# Designing a minibinder for a DUF1579 protein

The target is a DUF1579 domain-containing protein from Lysobacter pythonis.

Target sequence: MPALSSGSVSKESPMSLSPKAGPGHQRLRRFIGAWSGPERANAGDAPASTGHVRFQPDVEGLVLLQEYRQEVEGRIVFRGHGVMTIAPDSGDVLWWWFDSHDMPPLTPAHGRWEGETLIFEHETPQLALRHRYAFDGADRYRFSVEVRRPGETGFEPFLDADYRHERLGLHA

Starting binder sequence: MKIKLKFLEDLESEDPDITYEKYEVRDEDDNILEGLSATIVKINGKEYLVLSNGHGSAVKKIER

Modelled complex:
Amino acid sequence: MPALSSGSVSKESPMSLSPKAGPGHQRLRRFIGAWSGPERANAGDAPASTGHVRFQPDVEGLVLLQEYRQEVEGRIVFRGHGVMTIAPDSGDVLWWWFDSHDMPPLTPAHGRWEGETLIFEHETPQLALRHRYAFDGADRYRFSVEVRRPGETGFEPFLDADYRHERLGLHA
Amino acid sequence: MKIKLKFLEDLESEDPDITYEKYEVRDEDDNILEGLSATIVKINGKEYLVLSNGHGSAVKKIER
């Protein structure tokens, strides 16, 4: 039997990447991998925790999965899971978050890129939240969270973190 | 942001060297801040506040 060497299907995408994945989905791939670093409640404080974050693509590149573990004194004291995707109408990054304090959201946070920083806004009847993922090259991002209660005029800092990409864990 | 904590319950821990206590978060006027959740974690004789806003958590060491 002669070998079938002519490729007639070279234009089809692999099943691991949806044809609906667009520039927004592609831009989220910057997150892929494992990251860790110190975390503090206020910029002037010593860090009280270490965060461990892993991002990986799923659903043919249409979503980005986030796994978070928070370490204090060598023990995991808080865990979270996030899902990011792209809103088809607006192009916003949508971000759902679930964690071990069990306060599941009814709606996602909405994010937009400003240069190298992805900025999420999310408002509930109880709180307004602002999250920033500020990338600095391929191997570092700073993460900050601010909150505002109803009736207050401005946001207050809630969390600052400085995460580095793990050298040997690039293929998560 | 200034908050008050009101003890609610002890939480189970599989590790006998760790205790978890759940607290209700209130403002200075004793209104419940339903968007915040707090746990005090005791590890190795040290206490840490784990304060969640439903979209992440910040940890602060408690100094007595």

All structures and outcomes described here are computational predictions, not experimental measurements.

## Round 1: Tyr48Val + Leu51Trp

This pair of binder substitutions is strongly disfavored by the calculation relative to the template, the best design so far. Originally, Tyr48 lies against target Val72 and Glu73 and hydrogen bonds to the latter, while Leu51, on the same strand, meets target Phe158. The variant cannot be placed reliably on the target, so its contacts are unknown and neither substitution can be singled out.

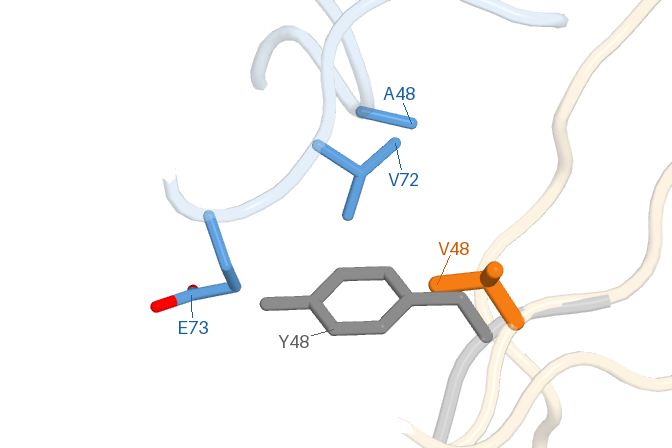
Tyr48Val beside target Ala48, Val72 and Glu73, with the old side chain gray, the new one orange and target residues blue. Here and below, any dashes link polar atoms that lie close in one sampled model; only those that persist from model to model count as bonds in the text.

## Round 2: Gly56Glu

Gly56Glu is expected to reduce affinity. The glycine, at the start of the binder's fifth strand, only grazes the target. Glutamate hydrogen bonds to target His131 but also presses against Val145, Phe158 and Leu159, and binder Ser37 and Val50 lose contacts. Placing a carboxylate among hydrophobic side chains probably costs more than the hydrogen bond repays.

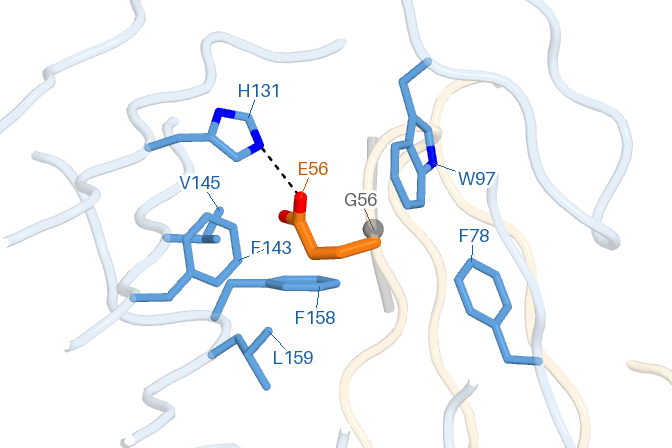
Gly56Glu among target Trp97, His131, Val145, Phe158 and Leu159.

## Round 3: Leu33Ile

This loop substitution is predicted to be neutral. Both isomers rest against target Arg149, suggesting that their branching matters little here. The template keeps leucine.

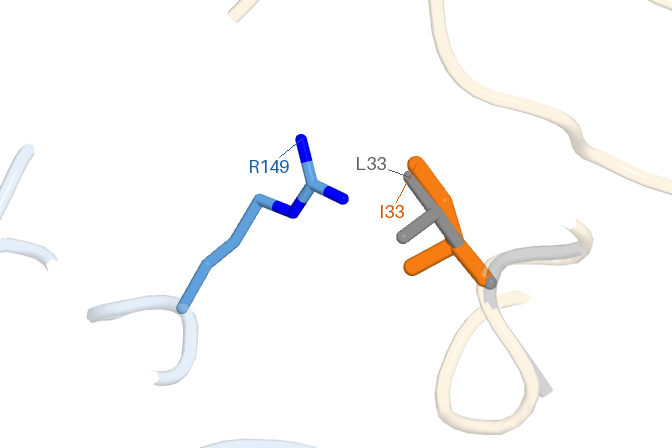
Leu33Ile beside target Arg149.

## Round 4: His55Val

The calculation disfavors His55Val. From its loop, the histidine contacts target Trp95, Trp97 and His131, and makes a backbone hydrogen bond to His131. Valine loses that bond and the Trp95 contact, and appears too short to fill this aromatic site.

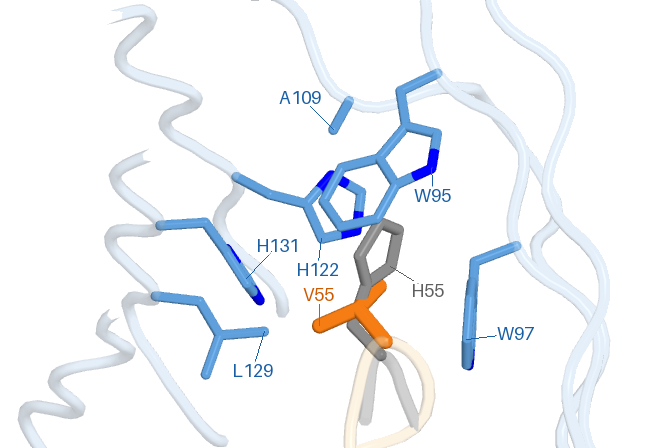
His55Val near target Trp95, Trp97 and His131.

## Round 5: Asp17Trp + Ala58Pro

Together these substitutions are predicted to be deleterious. Tryptophan lies against target Arg75, which the loop aspartate only grazes, and proline preserves the alanine's contacts with target Ala41, Phe158 and Leu159. Binder Ser37 loses a backbone hydrogen bond to target His101. The contacts offer no clear explanation, although proline often fits poorly in a strand.

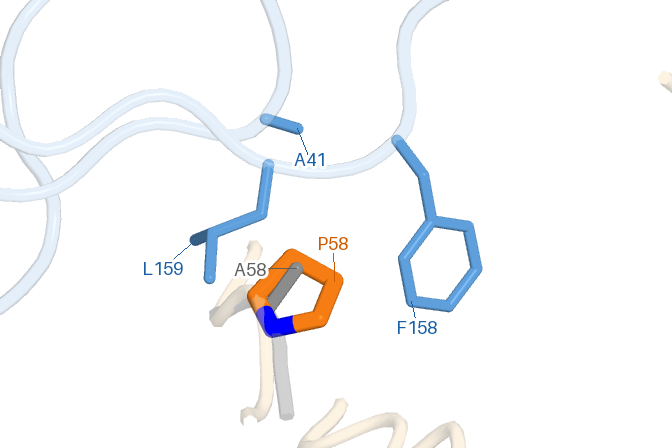
Ala58Pro against target Ala41, Phe158 and Leu159.

## Round 6: Ser57Tyr

A reduction in affinity is expected from Ser57Tyr. The serine, in the fifth strand, hydrogen bonds to target Gln70 through both backbone and side chain. Tyrosine trades these bonds for packing against target Tyr68, Trp97 and Leu159 and a hydrogen bond to Tyr163. Binder His55, Ala58 and Val59 each lose contacts, suggesting that the large ring displaces its neighbors.

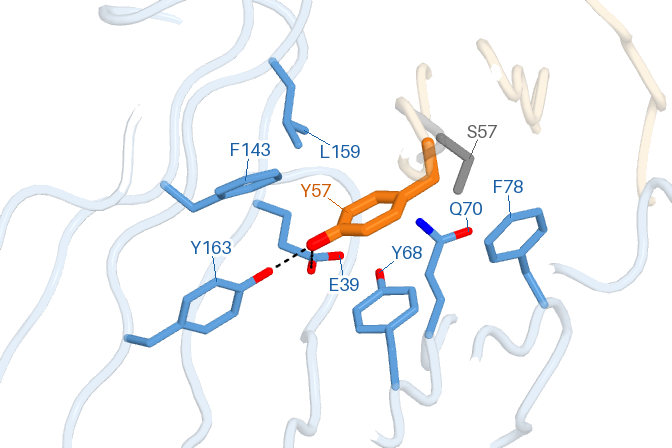
Ser57Tyr among target Tyr68, Gln70, Phe78, Leu159 and Tyr163.

## Round 7: Asn53Ala + His55Arg

The combination is expected to enhance affinity and becomes the new template. Alanine, in the fourth strand, keeps the asparagine's contacts with target Leu129 and Phe158 without bringing a polar amide to these hydrophobic residues. Arginine retains the histidine's packing against target Trp95, Trp97 and His131, and hydrogen bonds to the Trp95 backbone. Its long, cationic side chain is chemically well suited to aromatic faces. Binder Lys22 also gains a hydrogen bond to the target His101 backbone, while Ser37 loses one to that residue. Either substitution, or both, could account for the gain.

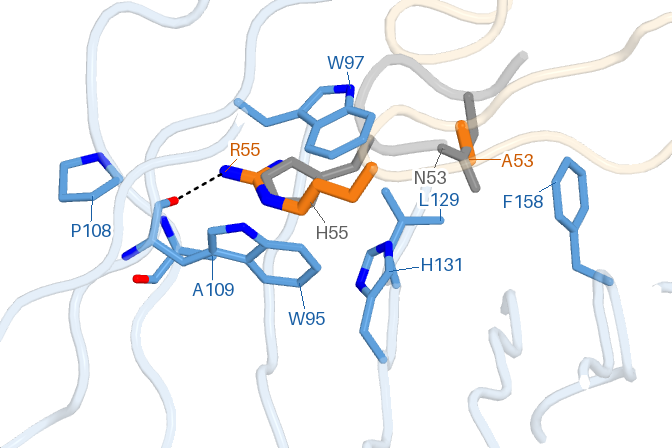
Asn53Ala + His55Arg with target Trp95, Trp97, Leu129, His131 and Phe158.

## Round 8: Ser37Asn + Ala38Arg

These third-strand substitutions are predicted to be strongly deleterious. Ser37 hydrogen bonds to target His101 and contacts Met103, whereas asparagine merely rests against His101. Position 38 makes little contact as either alanine or arginine. Binder Thr39 and Glu34 lose contacts too, so the strand and preceding loop may sit less well, though the cause of so large a penalty is uncertain.

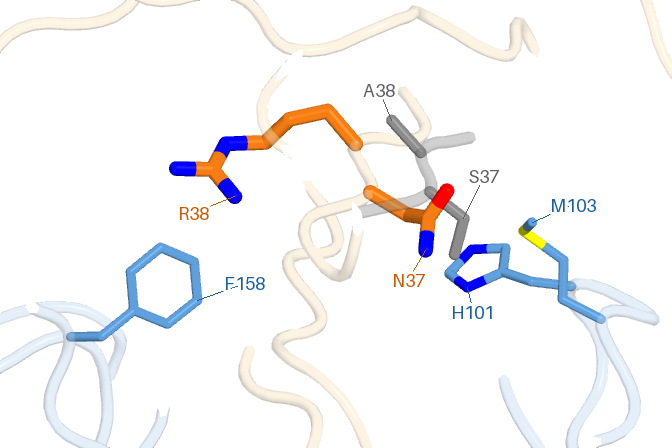
Ser37Asn + Ala38Arg near target His101, Met103 and Phe158.

## Round 9: Val50Arg

Val50Arg is predicted to be beneficial and joins the template. The valine, in the fourth strand, contacts target Val77 and Phe78. Arginine gives up Val77 but keeps Phe78 and reaches a hydrogen bond with Gln70, so it seems to suit a site that is partly aromatic and partly polar. Binder Tyr20 gains a hydrogen bond to the target Val77 backbone and, along with Leu11, settles against target His101. These gains apparently outweigh contacts lost by binder Glu34 and Ser37.

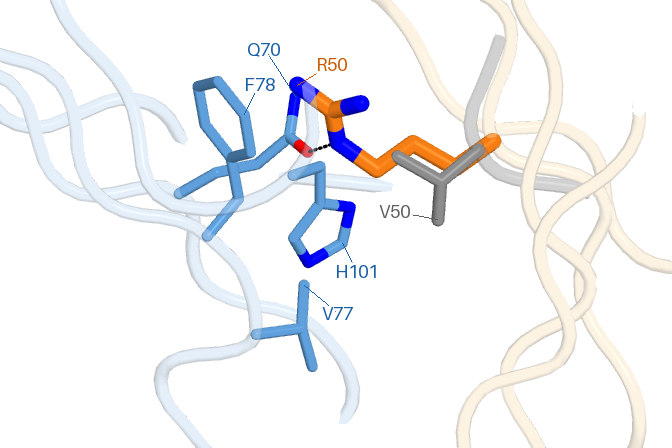
Val50Arg with target Gln70, Val77, Phe78 and His101.

## Round 10: Arg55Glu + Gly56Tyr

A large reduction in affinity is expected for this pair. In the current template, Arg55 hydrogen bonds to the backbones of target Trp95 and Thr107, and through its own backbone to His131. Glutamate stays near the target tryptophans but loses these bonds and reverses the charge. Tyrosine extends from the former glycine position to contact target His131, Phe143 and Val145 and hydrogen bond to Tyr133. Loss of the arginine and crowding at position 56 may both contribute.

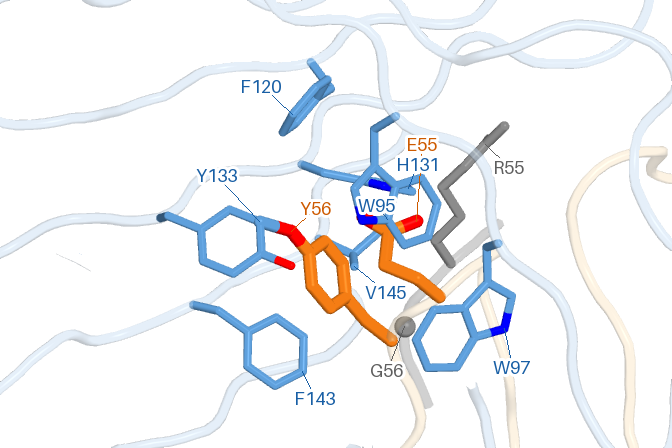
Arg55Glu + Gly56Tyr among target Trp95, Trp97, His131, Tyr133 and Phe143.

## Round 11: Asn44Lys + Ala53Arg

This variant is disfavored by the calculation. Lysine replaces a loop asparagine that only brushes target Arg75, bringing like charges together. Ala53 now contacts target Val145 and Phe158 and makes a backbone hydrogen bond to His131. Arginine loses that bond and lies among target Leu129, Val147 and Phe158, while binder Met1 and Leu36 lose nearby contacts. Repulsion and excess bulk are both plausible causes.

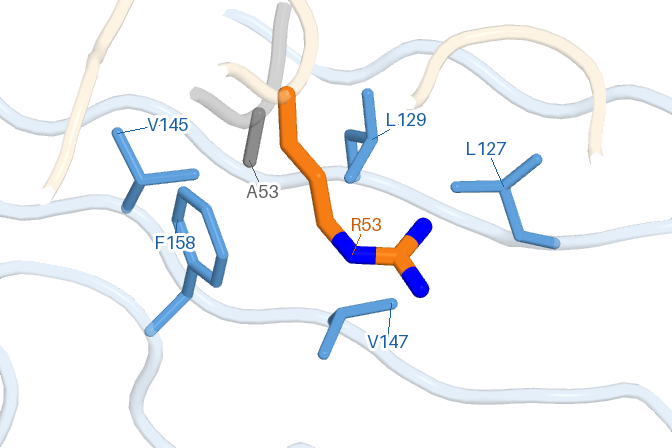
Ala53Arg among target Leu129, Val145, Val147 and Phe158.

## Round 12: Arg50Tyr + Ala58Val

The calculation strongly disfavors this combination. Tyrosine lies against target Gln70, Phe78 and His101 but lacks the arginine's hydrogen bond to Gln70. Valine keeps the alanine's contacts and adds target Glu39. Binder Leu11 and Tyr20 leave target His101, and Lys22 loses a salt bridge to target Asp102. Much of what arrived with Arg50 is thus undone, although valine may share the responsibility.

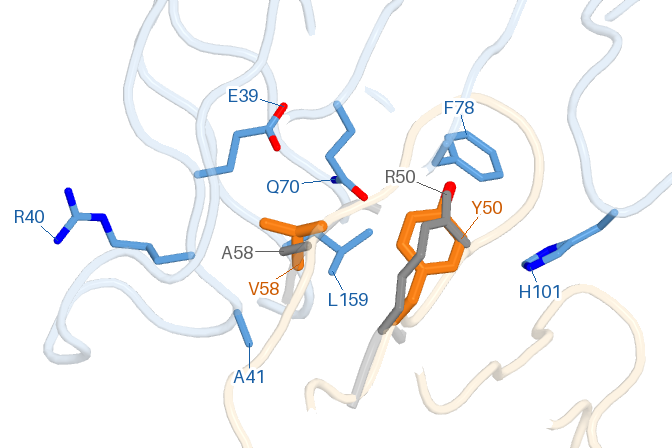
Arg50Tyr + Ala58Val with target Glu39, Ala41, Gln70, Phe78 and His101.

## Round 13: Arg55Pro + Ser57Asp

These substitutions are expected to reduce affinity sharply. Proline still touches target Trp95, Trp97 and His131 but makes none of the arginine's hydrogen bonds. Aspartate loses the serine's bond to target Gln70 and places a negative charge against Phe78. Both positions give up polar interactions, so the penalty cannot be assigned to one.

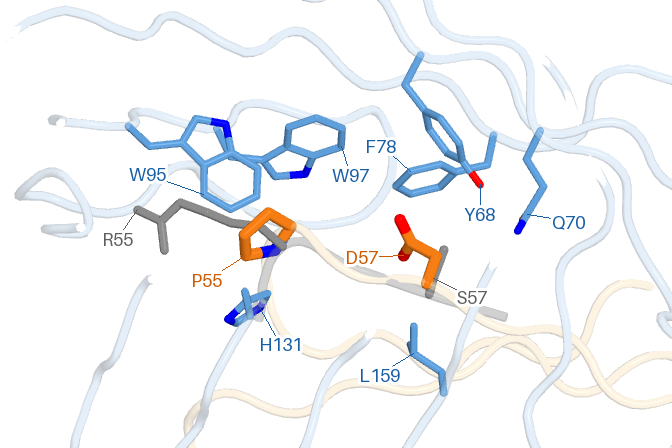
Arg55Pro + Ser57Asp near target Gln70, Phe78, Trp95, Trp97 and His131.

## Round 14: Asp15Met + Tyr20Val

The predicted effect of this pair is deleterious. Methionine cannot form the salt bridge that links the loop aspartate to target Arg75. In the second strand, valine lacks the tyrosine's reach and hydroxyl group, losing the bond to the target Val77 backbone and most contact with His101. Either loss could matter.

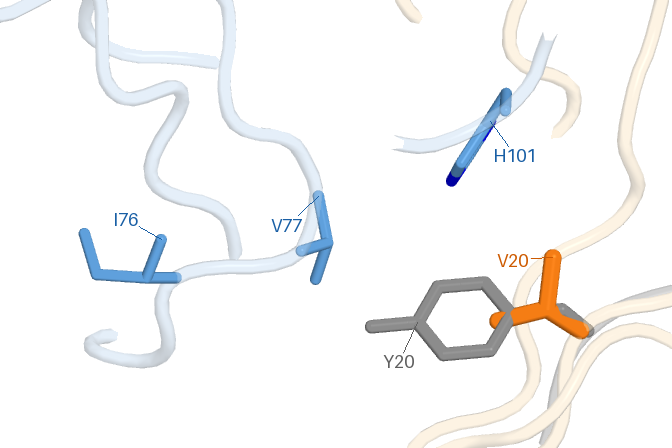
Tyr20Val beside target Ile76, Val77 and His101.

## Round 15: Ala53Tyr

Ala53Tyr is expected to reduce affinity. The ring contacts target Leu127, Leu129, Val147 and Phe158 and hydrogen bonds to Arg149. However, binder residues 53 and 55 both lose their backbone bonds to target His131, and binder Met1 and Leu36 lose the same contacts as in round 11. A large side chain here probably holds the binder's backbone away from the target.

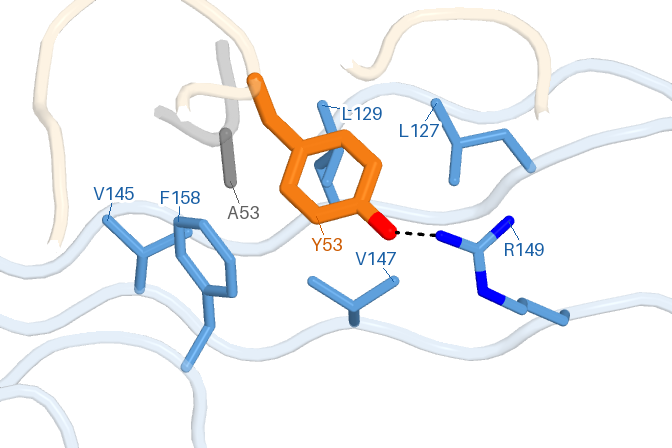
Ala53Tyr among target Leu127, Leu129, Val147, Arg149 and Phe158.

## Round 16: Glu34Tyr

The calculation is essentially indifferent to Glu34Tyr, and the template is unchanged. This loop position exchanges contact with target Thr124 for Gln126, and binder Glu28 gains a salt bridge to target Arg149. The region appears tolerant of such rearrangement.

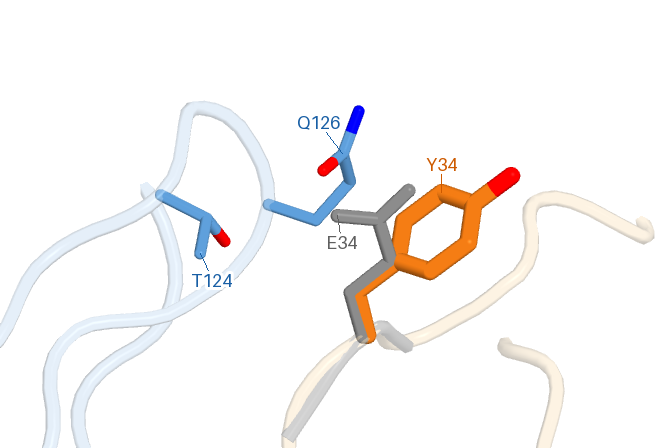
Glu34Tyr near target Thr124 and Gln126.

## The final design

The best design is the template from round 9, carrying Val50Arg + Asn53Ala + His55Arg. The calculation favors it strongly over the starting binder and models its interface with confidence.

Final binder sequence: MKIKLKFLEDLESEDPDITYEKYEVRDEDDNILEGLSATIVKINGKEYLRLSAGRGSAVKKIER

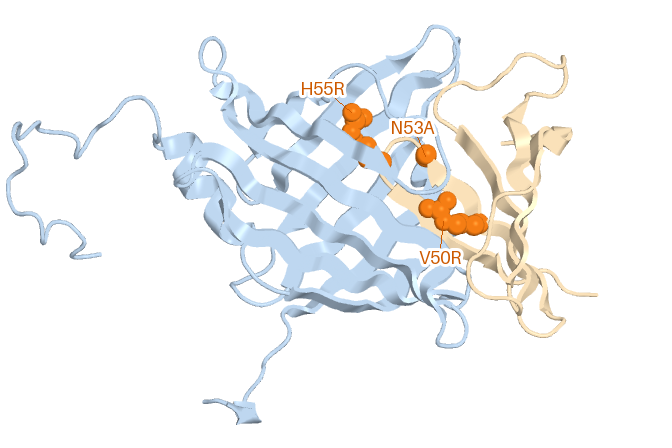
The final complex, with the target pale blue, the binder pale orange and side chains that differ from the start as orange spheres.

## What the target wants from a binder

The predictions place the heart of the interface at binder positions 50 to 58. They favor long, cationic side chains where aromatic surfaces adjoin hydrogen-bonding partners: Arg50 at target Phe78 and Gln70, and Arg55 at target Trp95 and Trp97. The support for Arg50 is the more direct, since Arg55 enters together with Ala53.

Around these arginines, the predictions favor small residues: Ala53 against target Val145 and Phe158, glycine at 56, and Ser57 bonded to target Gln70. Ala58 is also retained, although it is only varied in pairs. The same caveat applies to the outer supports, binder Asp15 at target Arg75, Tyr20 at Val77 and His101, Ser37 at Asp102, Tyr48 at Val72 and Glu73, and Leu51 at Phe158. Binder positions 33 and 34 tolerate the substitutions tried.

The calculation disfavors bulk at binder positions 53 and 57, a carboxylate at 56 and valine at 55. Paired substitutions also caution against proline or an acid at 55 and a positive charge near target Arg75. On this target, the predictions favor preserving existing hydrogen bonds and close fit over adding contacts with a larger side chain that displaces its neighbors.